The starting design is a 63-residue minibinder that rests a strand and a helix against its target, an SDR family NAD(P)-dependent oxidoreductase from Bacillales.

Target sequence: MSLKGKRVVVLGGTSGIGIAAAKAFIDESAQVIIASRSASKLSDAKVKLGGNVEGYEIDFRSEEKVADFFKKVGKFDHLVVTAGEGAMGHFSELP

Starting binder: GKKIRVERRRLSDNEVEFSPIRDGEKMEPVEPPVTVTFPDDKDKEERDKVIDILSEVIAEMYN

Predicted starting complex, target first:
């Protein structure tokens, strides 16, 4: 089974495990959304991932900014949280 | 030699945590864990696919 038609959010998807996971999900035909506090890391990651990814600059320490991010993203199927996102370890109750 | 393996822990019906652990030894995780959350109920096959992808990615990063 491929992940075609599925939306996968990867917080911290700009380096390390996060970008490797984003690449693997893209290879499975998922729509991948990455998020980082760094605009330059997002730009670099989009190049490495081949431009098949949406990217959002977000401060994970701010509940208001996190809420805004998920409002912009809309419905998604899977949320992956990688190291460096601060205290955001549990998102089962997200909209 | 001693390899890093990925331990999977089900935190809830909709959340799984992945921890890299040095195989054969009792040690603290080398890096903070990765988690995946499924906001809605998903087909078991879809969940297993995502879990397997993440397990493989993490294992390859450390081996």

The binder's third strand pairs with a target strand, its Thr35 and Thr37 making backbone hydrogen bonds to target Val81 and Leu79. The binder's helix lays nonpolar side chains across target Ile17, Ala21 and Phe25, with salt bridges toward one end. All structures and binding changes here are computed predictions, not laboratory observations.

## Design 1: the loop after the strand

Binder Pro39 sits against target Phe76 and Asp77. Is Pro39Lys an upgrade over the starting design?

Yes, it is a predicted upgrade, and it becomes the current lead. Lys39 hydrogen-bonds to the backbones of target Asp77 and Pro95, while binder Lys42 loses its salt bridge to Asp77. Proline has no backbone NH to donate, so the gain plausibly comes from extending the strand pairing.

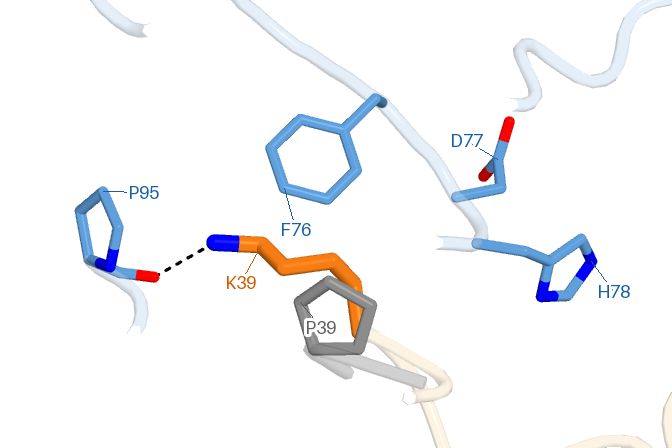
Pro39Lys, with the old side chain in gray, the new one in orange, and target Phe76, Asp77, His78 and Pro95 in blue. Throughout, dashed lines are the polar contacts of just the one model drawn; some don't hold up in repeat predictions, and the text doesn't count them.

## Design 2: glycine in the loop

Binder Asp40 only grazes target Asp77. How does Asp40Gly fare against the current lead?

It fares about equally in the prediction, so Asp40 stays. Gly40 makes no lasting target contact, but binder Lys42 regains its salt bridge to target Asp77 and meets His78. The aspartate side chain seems to contribute little.

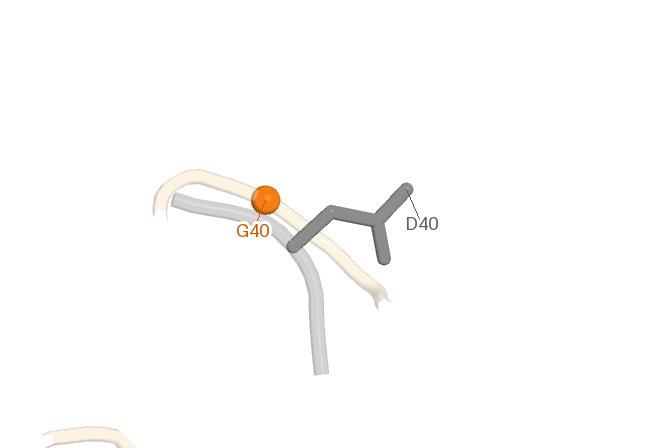
Asp40Gly, with no target residue near enough to show.

## Design 3: loop and helix together

Binder Lys39 bonds to the target backbone, while Glu46, on the binder's helix, forms a salt bridge with target Lys6 and a hydrogen bond with His78. Is Lys39Pro + Glu46Phe an improvement or a regression?

A predicted regression. Those bonds disappear, although Phe46 lies against target Met1, Leu3 and Lys6, and binder Asp43 takes over the salt bridge. Lost polar bonds are a likely cause, but the cost cannot be divided between the edits.

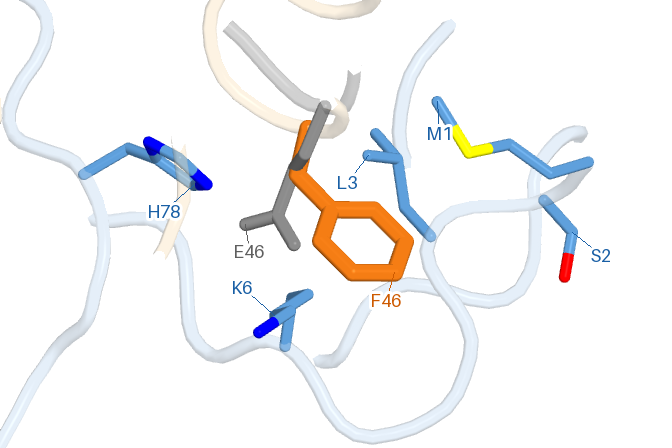
Glu46Phe beside target Met1, Leu3, Lys6 and His78.

## Design 4: the first strand

Binder Ile4 has no regular contact with the target. Is Ile4Val an upgrade?

Yes, computed binding improves, and Val4 joins Lys39 in the current lead. Valine also stays off the target, and binder Lys39 and Lys49 lose hydrogen bonds to target Pro95 and Met1, respectively. The contacts do not explain this gain.

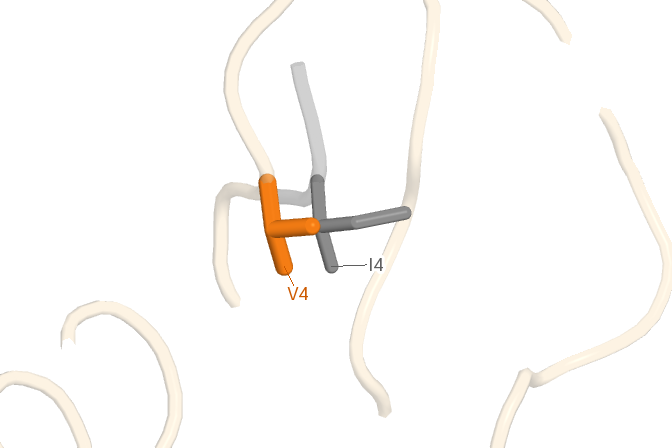
Ile4Val, with no target residue close enough to draw.

## Design 5: leucine and alanine

In the current lead, Lys39 touches target Phe76 and Asp77, and Met61, near the helix's end, covers target Gly16 and Ile17. How does Lys39Leu + Met61Ala fare?

It is predicted to fare better, and both edits carry forward. Leu39 keeps the backbone bond to target Asp77 and nestles against Phe76 and Leu94. Ala61 hardly reaches target Ile17, and binder Val34 loses touch with it. Leucine's fit with nonpolar neighbors may explain the gain, though neither edit is tested alone.

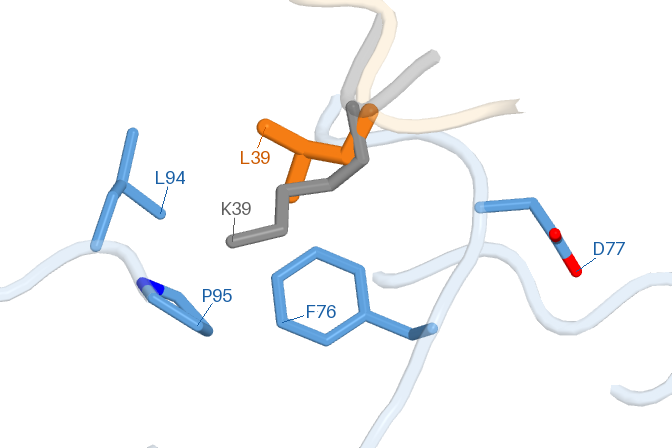
Lys39Leu among target Phe76, Asp77, Leu94 and Pro95.

## Design 6: a hydroxyl on the helix

Binder Val50 fits against target Leu3, Phe25 and His78. Is Val50Thr an improvement or a regression?

A regression in modelled binding. Thr50 keeps only Phe25, and a new salt bridge between binder Asp40 and target Lys6 does not make up the difference. Threonine is roughly valine's shape with a hydroxyl replacing a methyl, which probably suits this largely nonpolar patch poorly.

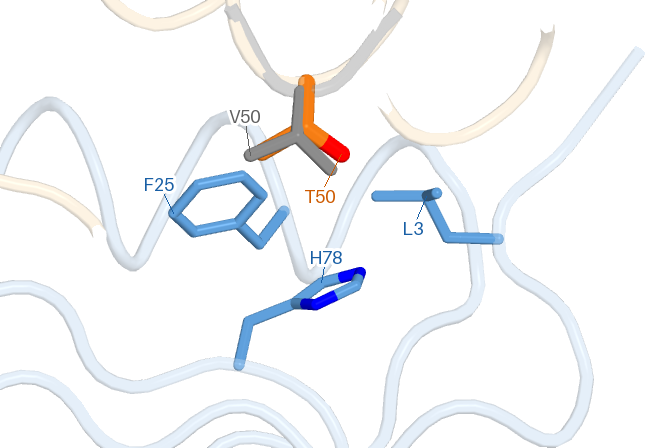
Val50Thr with target Leu3, Phe25 and His78.

## Design 7: tyrosine at mid-helix

Binder Ile53 leans on target Phe25. Is Ile53Tyr an upgrade over the current lead?

No, it is a large predicted downgrade. Tyr53 leaves Phe25 for target Met1, Ala24 and Glu28, and binder Lys49 loses its salt bridge to Glu28. The rigid ring may be too bulky for isoleucine's place, so it settles elsewhere and disturbs its neighbors.

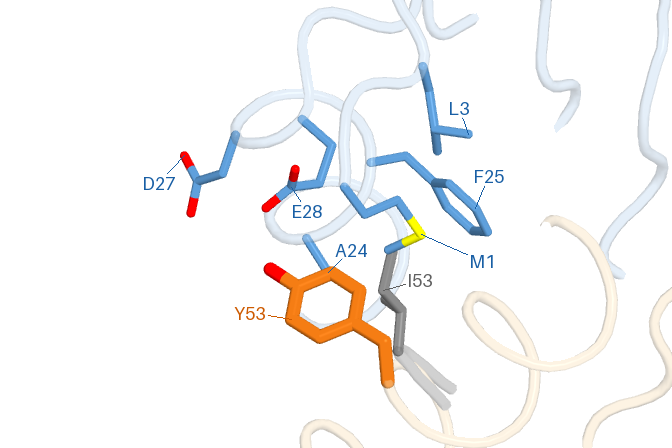
Ile53Tyr near target Met1, Ala24, Phe25 and Glu28.

## Design 8: tryptophan early in the helix

Binder Glu46 touches target Leu3 and makes polar bonds with Lys6 and His78. How does Glu46Trp fare?

It fares far worse in the prediction. Trp46 contacts target Met1, Leu3 and Lys6 and hydrogen-bonds to the backbone of Ser2, but the salt bridge and the His78 bond are gone. As with phenylalanine, extra surface seems a poor substitute for a well-placed negative charge.

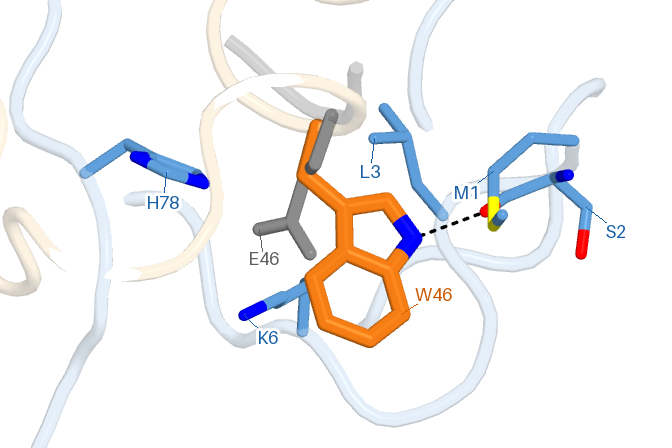
Glu46Trp alongside target Met1, Ser2, Leu3, Lys6 and His78.

## Design 9: a ring at position 54

Binder Leu54 spans Phe25 on the target's helix and Val80 on its strand. Is Leu54Phe an improvement or a regression?

A large computed regression. Phe54 keeps target Val80 and reaches Ile17 and Ala21, but gives up Phe25. Both side chains are hydrophobic, so shape is the likely problem: a flat ring cannot fill the space as branched leucine does.

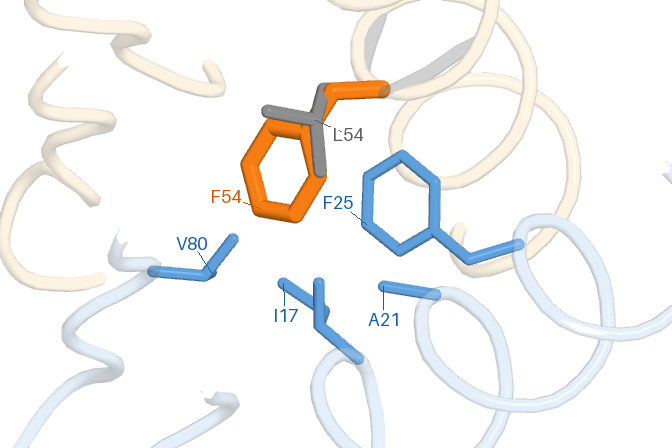
Leu54Phe amid target Ile17, Ala21, Phe25 and Val80.

## Design 10: the end of the pairing strand

Binder Phe38 rests on target His78. Is Phe38Leu an upgrade?

No, predicted binding drops steeply. Leu38 still touches His78, and binder Asp40 even gains a salt bridge to target Lys6, so the contacts alone do not account for the drop. The histidine may favor an aromatic partner.

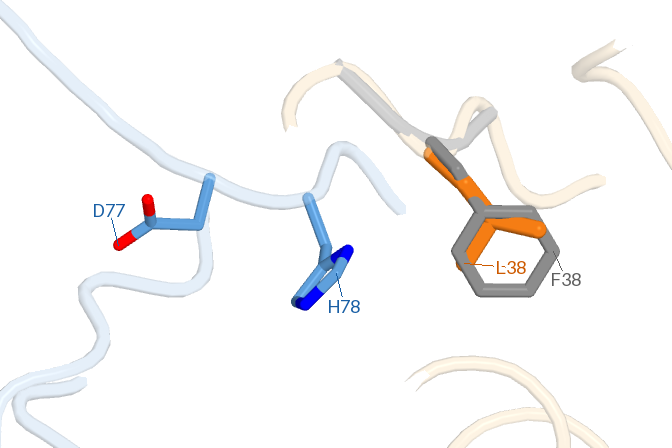
Phe38Leu next to target Asp77 and His78.

## Design 11: alanine late in the helix

Binder Ile58 meets target Ile17. How does Ile58Ala fare against the current lead?

It is expected to bind less well. Ala58 still reaches Ile17, and binder Val34 now does too, but a methyl group presumably buries less of that greasy side chain than isoleucine does.

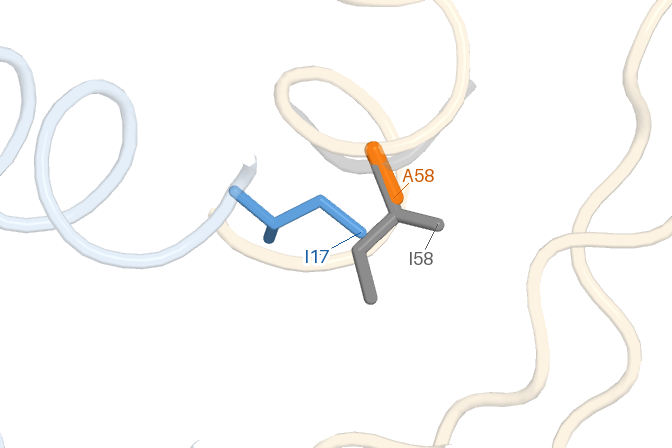
Ile58Ala opposite target Ile17.

## Design 12: an acid in the loop

Binder Leu39 contacts target Phe76 and Leu94 and shares a backbone bond with Asp77. Is Leu39Glu an improvement or a regression?

A large regression, by the prediction. Glu39 retains the backbone bond but loses the nonpolar contacts, lying against target Asp77 instead. Lost packing and repulsion between the acids probably both contribute, which would also explain why lysine is tolerated here.

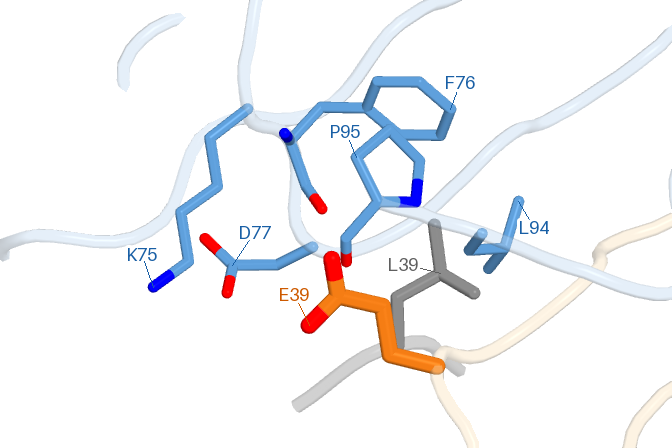
Leu39Glu with target Lys75, Phe76, Asp77 and Leu94.

## Design 13: methionine at mid-helix

The current lead still has Ile53 against target Phe25. Is Ile53Met an upgrade?

No, it is a predicted sideways move, and isoleucine stays. Met53 holds on to target Phe25 and adds Ala24. Unlike tyrosine, flexible methionine can apparently adapt to the available space.

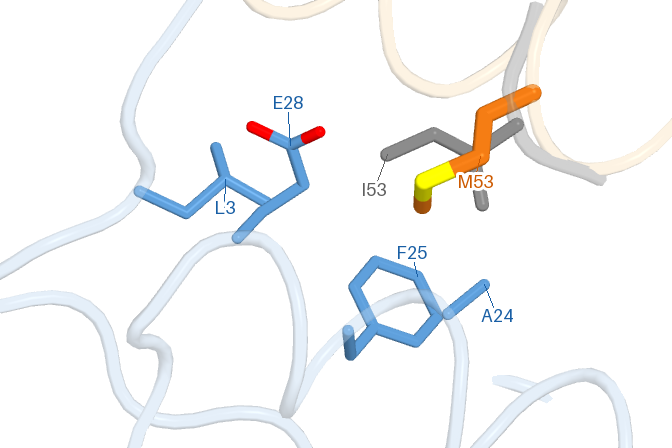
Ile53Met near target Leu3, Ala24, Phe25 and Glu28.

## Design 14: isoleucine at position 49

Binder Lys49 touches target Ser2 and forms a salt bridge with Glu28. How does Lys49Ile fare?

About equally in computed binding, so lysine remains. Ile49 gives up the salt bridge and sits against target Ser2 and Leu3. Either that charge pair is worth little, or the new nonpolar contact offsets its loss.

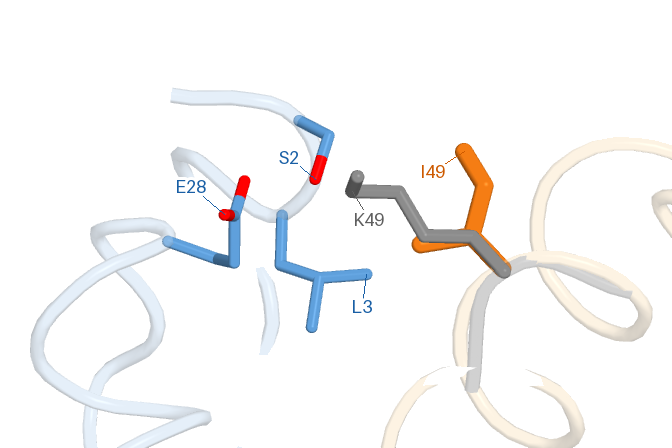
Lys49Ile beside target Ser2, Leu3 and Glu28.

## Design 15: serine on the pairing strand

The ring of binder Phe38 lies against target His78. Is Phe38Ser an improvement or a regression?

A predicted regression, though milder than with leucine. Ser38 hydrogen-bonds to His78, while binder Val34 and Val36 lose contact with target Thr82 and Val80. The new bond may partly compensate for the missing ring, something leucine's side chain cannot offer.

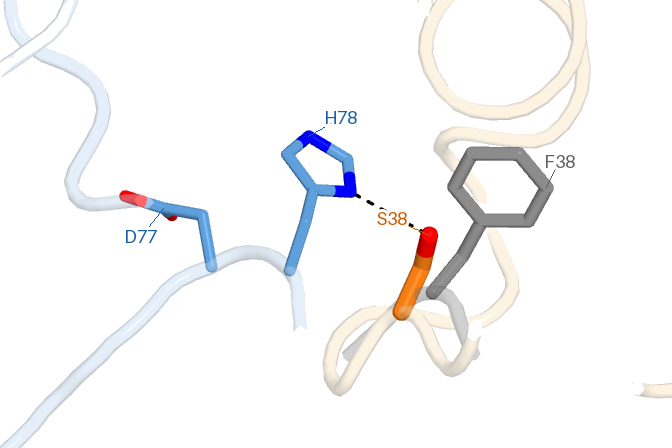
Phe38Ser with target Asp77 and His78.

## Design 16: a pair of tryptophans

Binder Thr35 pairs through its backbone with target Val81, and binder Val50 touches target Leu3, Phe25 and His78. Is Thr35Trp + Val50Trp an upgrade?

No, it is a large predicted downgrade. The binder cannot be placed reliably on the target, so its new contacts are unknown. Tryptophan may overcrowd valine's site, but either edit could be responsible.

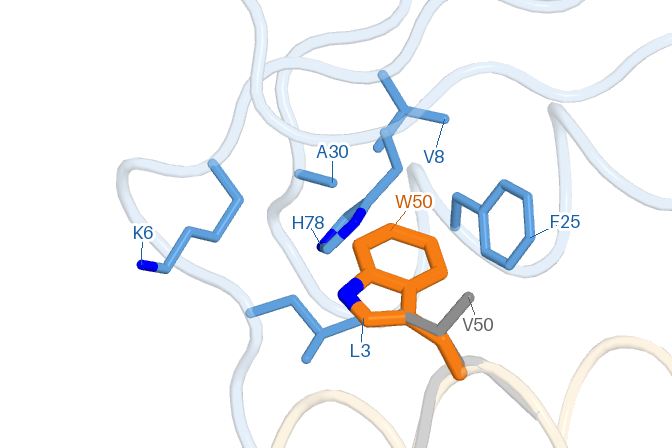
Val50Trp with target Leu3, Lys6, Phe25 and His78.

## What this target wants

The best design overall is design 5, which differs from the start by Ile4Val + Pro39Leu + Met61Ala. It is predicted to bind far better than the starting design, and its interface is modelled with confidence.

Final binder: GKKVRVERRRLSDNEVEFSPIRDGEKMEPVEPPVTVTFLDDKDKEERDKVIDILSEVIAEAYN

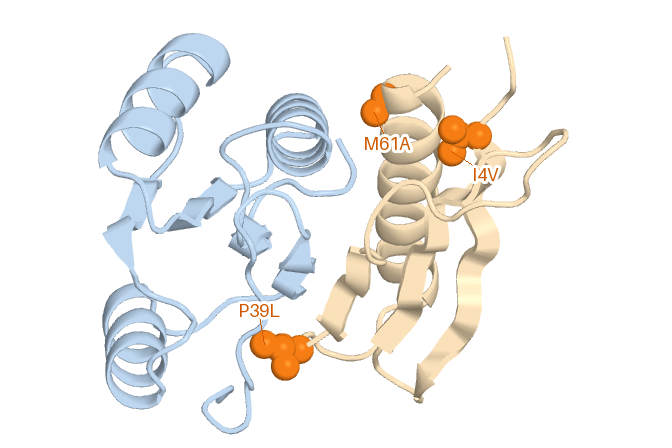
The final complex, with the target in pale blue, the binder in pale orange, and the side chains changed by Ile4Val + Pro39Leu + Met61Ala as orange spheres.

The predictions favor a binder that extends the target's sheet, with backbone hydrogen bonds from positions 35, 37 and 39 to target Val81, Leu79 and Asp77. Position 39 appears best served by a free backbone NH and a nonpolar side chain that reaches target Phe76 and Leu94, which argues against both proline and glutamate. Around target His78, the preferred partners are phenylalanine at 38 and glutamate at 46, which also pairs with target Lys6.

Along the binder's helix, the predictions favor well-fitted nonpolar side chains: Val50, isoleucine or methionine at 53, and Leu54 surround target Phe25, while binder Ile58 covers target Ile17. Binder positions 40 and 49 look more forgiving, and valine at 4 helps for no evident reason. The changes to avoid are aromatic rings at 46, 53 or 54, a polar group at 50, a shortened side chain at 58, and removal of the ring at 38.